The target is a bacterial plasmid stabilization protein, or possibly one domain of it, and the binder is a nanobody. The site combines a short stretch of beta strand with neighbouring helices. Every structure here is computed, so all that is said about binding is prediction rather than measurement.

The target's sequence is: MPAYKVSITSAAERDIDESVKYICRDNTAAADKWLREILDRIAFLEKFPARAPRIPEFSAVGEDYRHLVFRNHRIVFRIKGKAVIVMRVVHSARLLELDEHRE

The starting nanobody's sequence is: QVQLQESGGGLVQAGGSLRLSCTVSGRISRMSMFGWFRQAAGKGREFVAAMIAGGSKTYHTDSVKGRFTISKDSAKNTMYLQMNSLKPEDTAVYYCAHDLLRNLDVDPEYFENWGQGTQVTVSS

Predicted structure:
């Protein structure tokens, strides 16, 4: 069975770096563990990325966006053919605060 | 600006073991992929093993699975290739390589930084 080819956008790379720096302010060991777990989840997308839940709001125009939730973060990725592209890695509380301000 | 230096190569009899080291200097992003490649005389450079520096994922070519293990010691900034049950066909120059983690792919074209290589010779 062919594996998916996984890539990471510059935006997702910056997201990860920002989160590592934020966690490092309090606990370097926690930042190391968080990064290892995020990278392991990203690497696992080589196998069965379509098992992750779709993000319905982004699927309307032929784009297959999905996410993995891990701790207080979401790994947002899209599937296109045999490619998996990690688009963003965002803190879930940040997104919830933005949605609340809209109402 | 990652710089790589291999050591630990040499002559060993078939069935023997060697451990190669790759000392890494400069600032190391944990968003990196490190790999071991080898080049036998008259052949192209082929993938042997790789790892994601900040993660737990490792990769091995089929011919070395169960015999070779890639690992690291973060305190020493050193990556290792433990080679057990060596065979004459493992004879090659072994290179360590590094790239920033943008593609989870072990094709040598994705690796920007290379060491100078260390010779491994396995006699019958």
């Amino acid at each position: 069975m062919p594996a998916y080819k996984v890539s990471i956008t510059s935006a997702a790379e910056r997201d990860i770096d920002e989160s590592v720096k934020y966690i490092c302010r309090d606990n370097t060991a926690a930042a190391d563990k968080w990064l290892r777990e995020i990278l392991d989840r990203i690497a696992f997308l080589e196998k069965f990325p379509a098992r992750a839940p779709r993000i319905p709001e982004f699927s309307a125009v032929g784009e297959d966006y999905r996410h993995l939730v891990f701790r207080n973060h979401r790994i947002v990725f899209r599937i296109k053919g045999k490619a998996v592209i990690v688009m963003r890695v965002v803190h879930s509380a940040r997104l919830l605060e933005l949605d609340e301000h809209r109402e | 600006q990652v710089q790589l230096q291999e050591s630990g190569g040499g002559l060993v009899q078939a069935g023997g073991s060697l451990r190669l080291s790759c000392t890494v200097s400069g600032r190391i992003s944990r968003m990196s992929m490190f790999g071991w490649f080898r080049q036998a005389a008259g052949k192209g450079r082929e993938f042997v093993a790789a790892m994601i520096a900040g993660g737990s994922k490792t990769y091995h070519t089929d011919s070395v699975k169960g015999r070779f293990t890639i690992s690291k010691d973060s305190a020493k900034n050193t990556m290792y290739l433990q080679m057990n049950s060596l065979k004459p066909e493992d004879t090659a120059v072994y290179y360590c390589a590094h790239d920033l983690l943008r593609n989870l792919d072990v094709d040598p074209e994705y690796f920007e930084n290379w060491g100078q290589g260390t010779q491994v010779t396995v006699s019958s």

Residues are numbered sequentially along each chain, without an antibody numbering scheme. On the target, the strand runs from Lys5 to Ile8, and the helices present Glu13, Ile16 and a face extending from Asp32 to Lys47. The nanobody meets them with its loops CDR1, CDR2 and CDR3. Mutated residues always belong to the nanobody. Each design is made from, and compared with, the best one so far, called the incumbent, which at first is the starting nanobody.

What happens when Arg30 in CDR1 changes to Leu? The mutation is predicted to be neutral, and the incumbent stays. Arg30 forms a salt bridge with the target's Asp32 and lies against its Leu35. Leucine gives up the bridge but keeps the nonpolar contact, which suggests that the charge is dispensable if Leu35 remains covered.

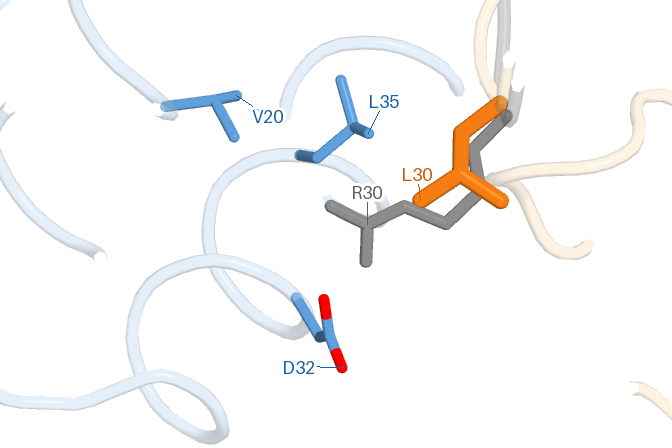
Arg30 to Leu beside the target's Val20, Asp32 and Leu35, with the old side chain in gray, the new one in orange and target residues in blue. Dashes in these pictures mark polar contacts in a single prediction; a bond that most other predictions lack is treated as absent in the text.

How does Arg30 to Leu fare together with Met31 to Ile? Predicted affinity is far lower, and the pair is dropped. Met31 normally rests on the target's Ile16 and Leu39, but this design has no reliable modelled pose. Since Leu30 alone is tolerated, the trouble seems to come from adding a stiffer, beta-branched neighbour, either in itself or in combination.

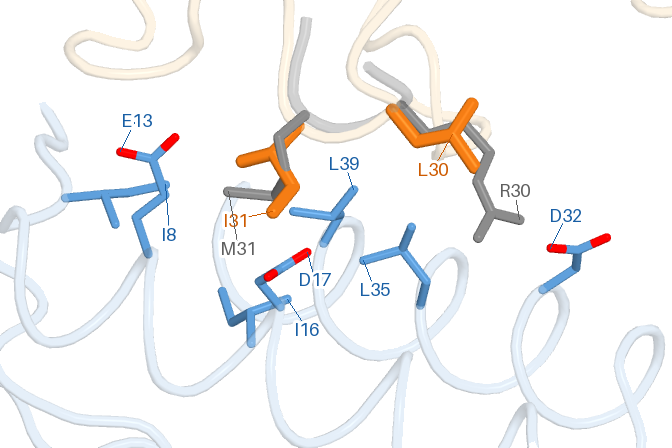
Arg30 to Leu and Met31 to Ile, with target residues including Ile16, Asp32, Leu35 and Leu39.

What does Arg30 to Gln do? It is predicted to be strongly deleterious and is not kept. The model cannot place this nanobody with confidence. Glutamine has neither arginine's charge for the target's Asp32 nor leucine's nonpolar tip for its Leu35, so the position may need at least one of these.

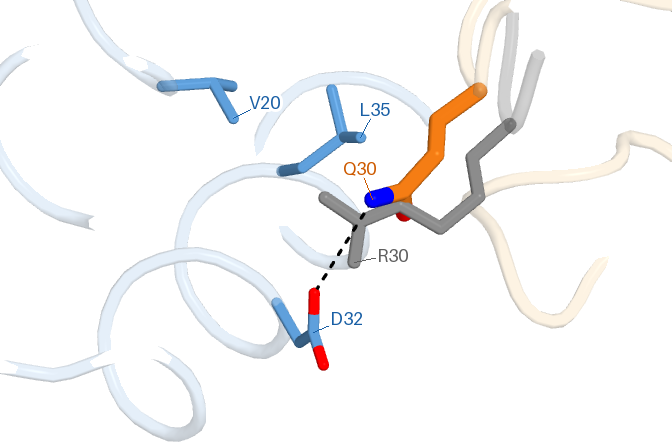
Arg30 to Gln near the target's Val20, Asp32 and Leu35.

What comes of Met31 to Ile with Asn103 to Ser in CDR3? Predicted affinity is about the same, leaving the incumbent in place. Ile31 keeps the contact with the target's Ile16 and trades Leu39 for Glu13 and Asp17. Ser103, like the asparagine, only grazes the target's Val6 and Ser7. Isoleucine can thus be accommodated, which points to the pairing with Leu30 as the earlier problem.

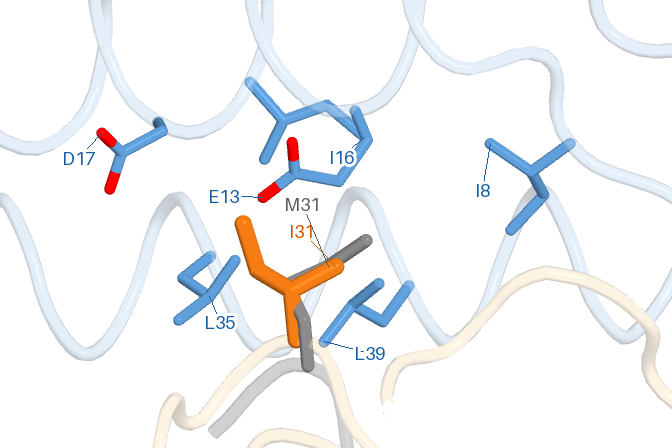
Met31 to Ile among target residues including Glu13, Ile16, Asp17 and Leu39.

What is the effect of Ser56 to Lys in CDR2 with Leu104 to Pro in CDR3? Predicted affinity falls sharply, and both are discarded. No dependable pose emerges. In the incumbent, Ser56 hydrogen bonds to the target's Asp40 through backbone and side chain, while Leu104 pairs its backbone with the target's Val6 and nestles against Val6, Ala43 and Glu46. Proline lacks the amide hydrogen used in strand pairing, and lysine cannot copy serine's short reach, so either could be responsible.

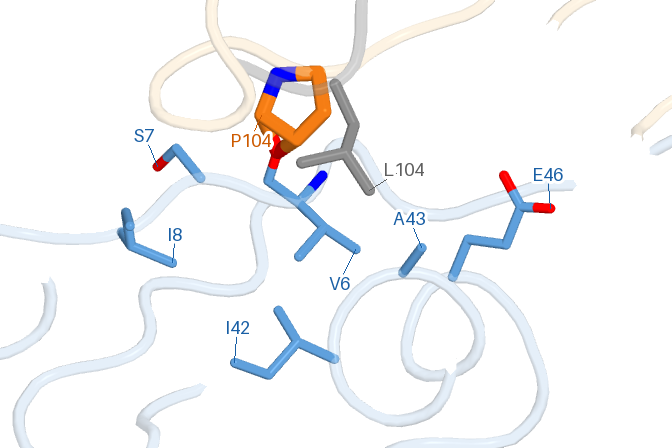
Leu104 to Pro, with target residues including Val6, Ile42, Ala43 and Glu46.

How does the nanobody respond to Arg30 to Ser with Arg102 to Lys in CDR3? The pair is predicted to be highly deleterious, and the incumbent stands. Arg102 makes a backbone hydrogen bond with the target's Ile8 and a salt bridge with its Glu13. Lysine could in principle do both, whereas serine is probably too short to cover the target's Leu35. With the pose uncertain, however, the two effects cannot be separated.

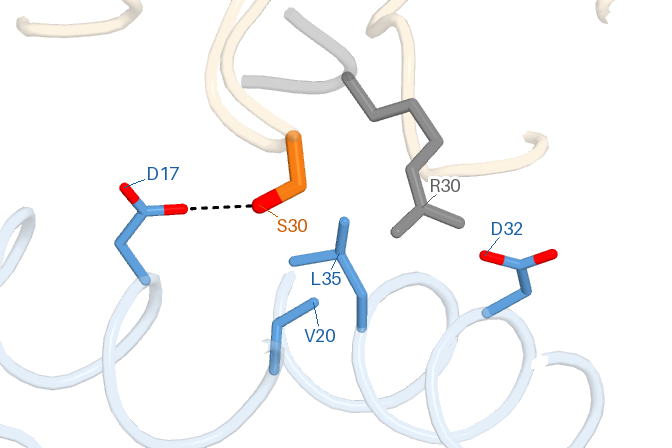
Arg30 to Ser near the target's Asp17, Val20, Asp32 and Leu35.

What follows from Met31 to Tyr, Gly55 to Glu in CDR2 and Arg102 to Ile? Predicted affinity is much lower, so none is retained. The model finds no convincing placement, and each mutation is suspect. Tyrosine may crowd the target's Ile16 and Leu39, and isoleucine cannot form a salt bridge with its Glu13. Gly55 skims the target's Arg36, Leu39 and Asp40, where glutamate would add bulk and put one acid near another.

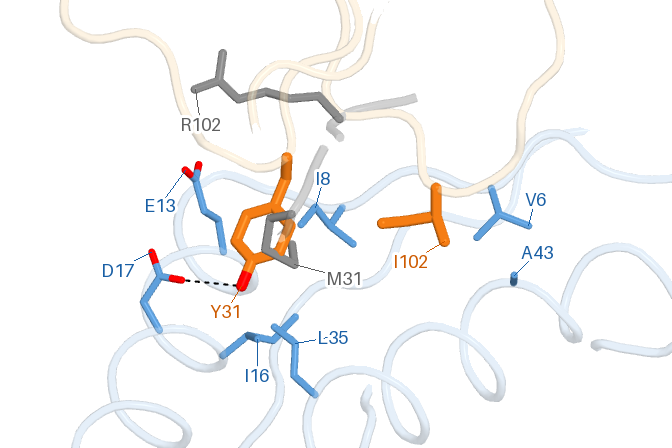
Met31 to Tyr and Arg102 to Ile, with target residues including Ile8, Glu13, Ile16 and Leu35.

What about Gly54 to Ser and Lys57 to Tyr in CDR2, with Leu101 to Ile in CDR3? A large loss of affinity is predicted, and the design is set aside. In the incumbent, Gly54 brushes the target's Leu35, Arg36 and Leu39, Lys57 lies on its Ala43, and Leu101 on its Ile8. Replacing glycine may strain the loop, and the other mutations reshape packing surfaces, but without a trustworthy pose the cause stays open.

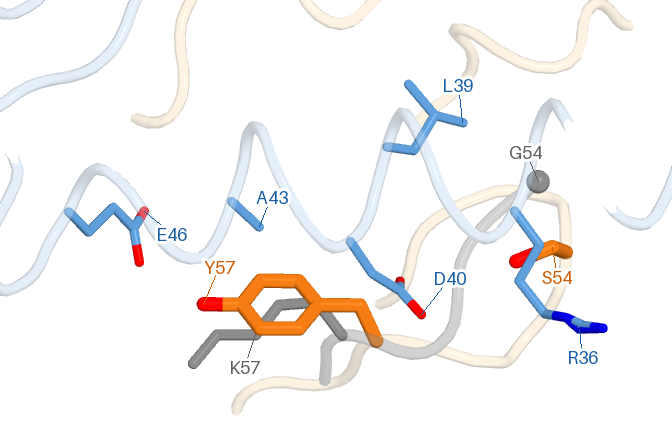
Gly54 to Ser and Lys57 to Tyr, laid onto the earlier design's pose, near the target's Arg36, Leu39, Asp40, Ala43 and Glu46.

What results from Arg30 to Leu, with Leu100 to Arg and Asn103 to Ser in CDR3? Predicted affinity is higher, and this design becomes the incumbent with all three mutations. Leu100 has no consistent target contact, whereas Arg100 forms a salt bridge with the target's Glu13. Leu30 again covers the target's Leu35, and Ser103 still meets the strand only lightly. The new bridge is a plausible source of the gain, although Arg100 is never tested alone.

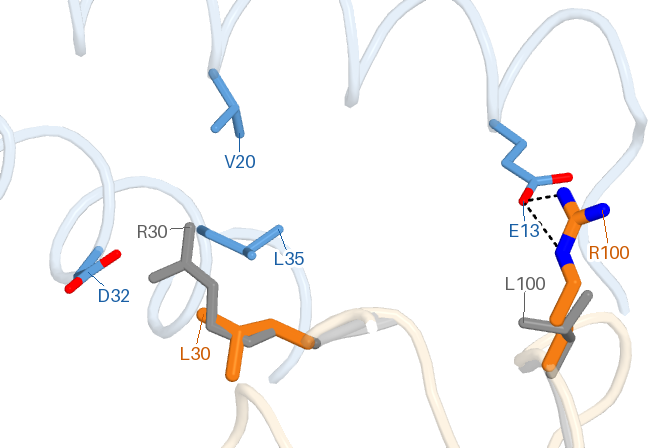
Arg30 to Leu and Leu100 to Arg, with the target's Glu13, Val20, Asp32 and Leu35.

What happens with Ser103 to Phe? Predicted affinity holds about level, and serine stays. The ring settles against the target's Ser7, where serine makes only glancing contact. There appears to be room here, but a small polar partner probably offers little to a large hydrophobic group.

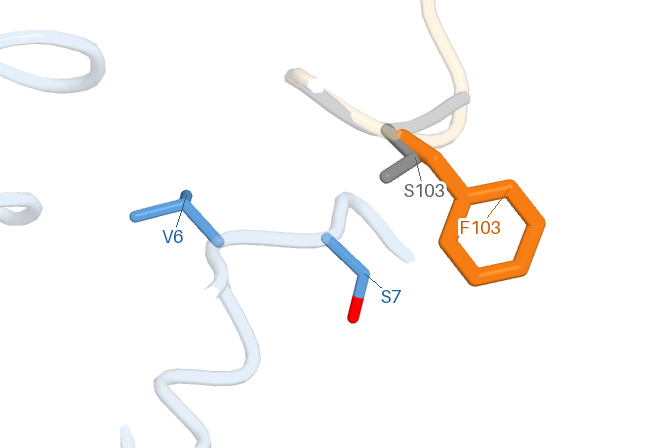
Ser103 to Phe beside the target's Val6 and Ser7.

How does Ser56 to Asn fare? It is predicted to be deleterious and is not adopted. The hydrogen bonds to the target's Asp40 vanish, leaving only a faint contact with its Arg36. Asparagine can donate hydrogen bonds too, so the site seems to depend on serine's size and geometry as well as its polarity.

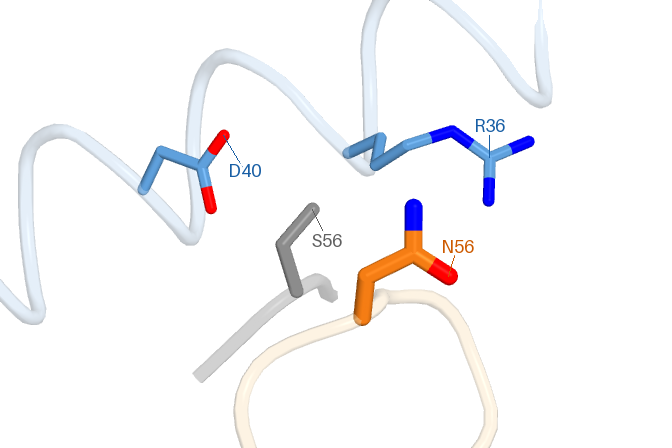
Ser56 to Asn near the target's Arg36 and Asp40.

What does Asp99 to Thr in CDR3 do? The mutation is predicted to be beneficial and passes into the new incumbent. Neither residue makes lasting contact with the target, but Ser103 gains a hydrogen bond to the backbone of the target's Val6. The effect is presumably indirect, through loop shape or the removal of a negative charge next to Arg100.

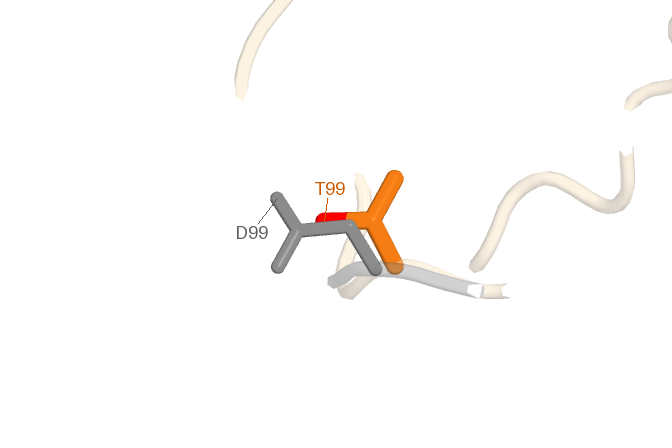
Asp99 to Thr, with no target residue close enough to be drawn.

What is the outcome of Leu30 to Ile, with Gly55 to Arg and Tyr59 to Arg in CDR2? Predicted affinity drops steeply, and the incumbent is unchanged. No pose can be trusted. Tyr59 normally lies against the target's Glu46 and hydrogen bonds to it, a fit that arginine may not reproduce despite its complementary charge. Arg55 could also crowd the helix near the target's Arg36, and Ile30 may cover its Leu35 less well.

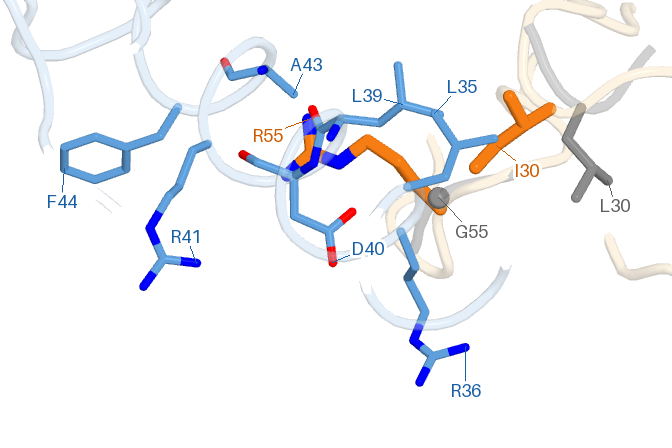
Leu30 to Ile and Gly55 to Arg, laid onto the earlier design's pose, with target residues including Leu35, Arg36, Leu39 and Asp40.

What comes of Ser56 to Trp, Tyr59 to Asp and Leu104 to Val? Together they are predicted to be severely deleterious, and all are dropped. The pose is again unresolved, so the explanations are tentative. Tryptophan is bulky for serine's place at the target's Asp40, and aspartate would face the like charge of its Glu46. Valine may not fill the space that Leu104 occupies among the target's Val6, Ile42, Ala43 and Glu46.

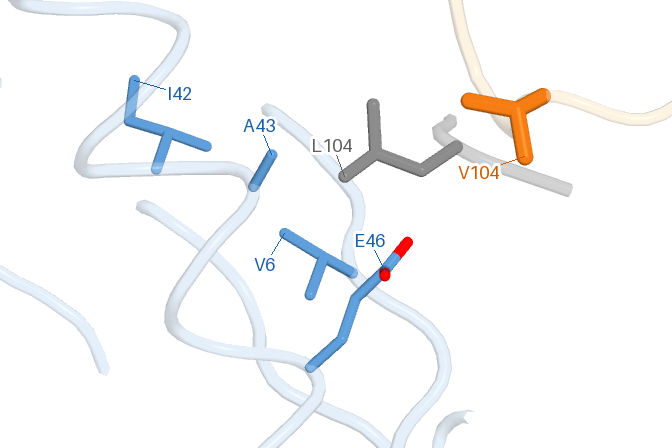
Leu104 to Val among the target's Val6, Ile42, Ala43 and Glu46.

What is the effect of Ala53 to Leu in CDR2 with Tyr110 to Lys in CDR3? Predicted affinity rises, and both join the incumbent. Neither position contacts the target consistently, before or after. Ser103 loses its hydrogen bond to the target's Val6 and rests on its Ser7 instead, so that bond appears dispensable. The contacts do not explain the gain, and neither mutation can be credited alone.

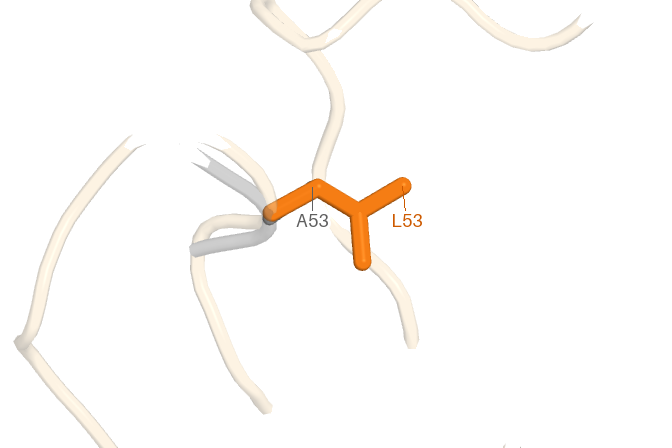
Ala53 to Leu, with no target residue near enough to be shown.

What does Met31 to Ile do by itself in this incumbent? It is predicted to be neutral, and methionine remains. Isoleucine holds on to the target's Ile16 and exchanges Leu39 for Asp17. Leu30 is present here, so the earlier result for that pair evidently depends on the background. The mutations acquired since may help hold the pose.

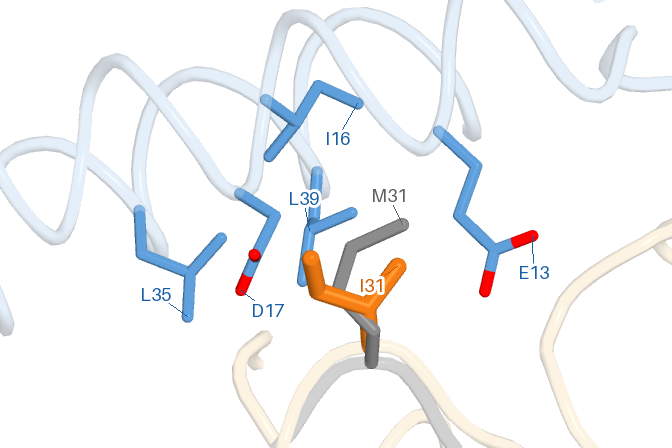
Met31 to Ile with the target's Glu13, Ile16, Asp17, Leu35 and Leu39.

How do Ser56 to Val and Tyr59 to Trp fare together? Predicted affinity is far lower, and neither is kept. Valine has no hydroxyl, loses the hydrogen bonds to the target's Asp40 and leans on its Arg36 instead. Tryptophan makes only marginal contact with the target's Glu46 and loses tyrosine's hydrogen bond. Both polar anchors of CDR2 are weakened at once, which probably accounts for the size of the drop.

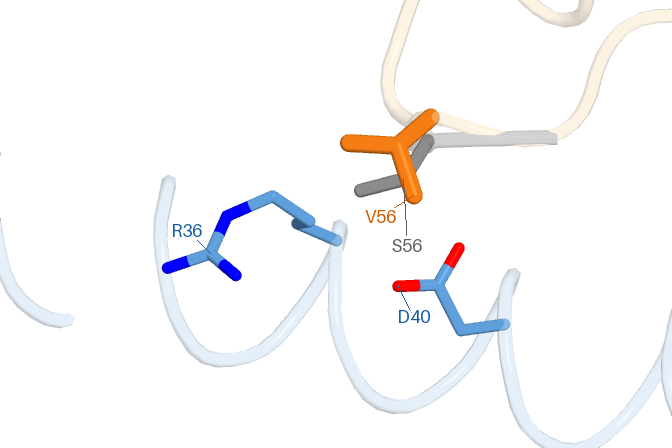
Ser56 to Val beside the target's Arg36 and Asp40.

The best design overall carries Arg30 to Leu, Ala53 to Leu, Asp99 to Thr, Leu100 to Arg, Asn103 to Ser and Tyr110 to Lys. Its predicted affinity is far higher than that of the starting nanobody, and its interface is modelled with confidence.

Its sequence is: QVQLQESGGGLVQAGGSLRLSCTVSGRISLMSMFGWFRQAAGKGREFVAAMILGGSKTYHTDSVKGRFTISKDSAKNTMYLQMNSLKPEDTAVYYCAHTRLRSLDVDPEKFENWGQGTQVTVSS

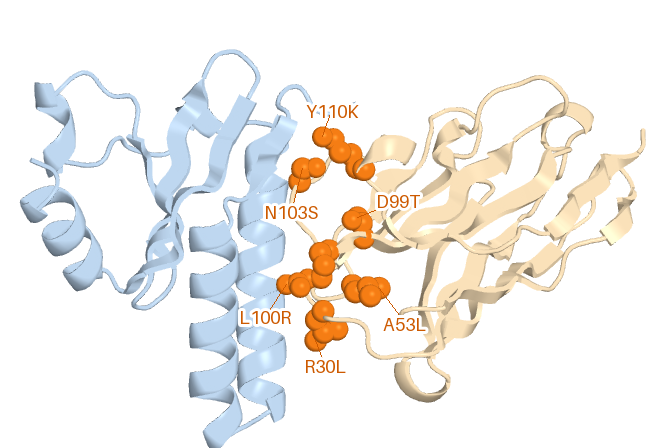
The final complex, with the target in pale blue, the nanobody in pale orange and the side chains that differ from the start as orange spheres.

Along the target's strand, the predictions favor a CDR3 that pairs backbone to backbone, Arg102 with Ile8 and Leu104 with Val6. Leucines at nanobody positions 101 and 104 supply nonpolar packing, and Asp105 complements the target's Lys5. The target's Glu13 suits a positive partner, which is Arg102 at the start and Arg100 in the final design. Position 103 is permissive. Threonine is preferred to aspartate at position 99, and the Leu53 and Lys110 pair is favored, all without steady target contact.

On the helices, the predictions favor the nanobody's small Ser56 at the target's Asp40 and its Tyr59 at Glu46. Nonpolar cover comes from Leu30 on the target's Leu35, Met31 on Ile16 and Leu39, and Ile52 on Leu39. Arginine also serves at position 30, as does isoleucine at position 31 in some backgrounds. Lys57 rests on the target's Ala43, although it sits near the like charge of Lys47.

The clearest things to avoid are Gln30 and Asn56, each predicted to be deleterious alone. Other replacements of Ser56, and any of Gly54, Gly55, Lys57, Tyr59, Leu101, Arg102 or Leu104, appear only in combinations with much lower predicted affinity, so they call for caution although their individual costs are unknown.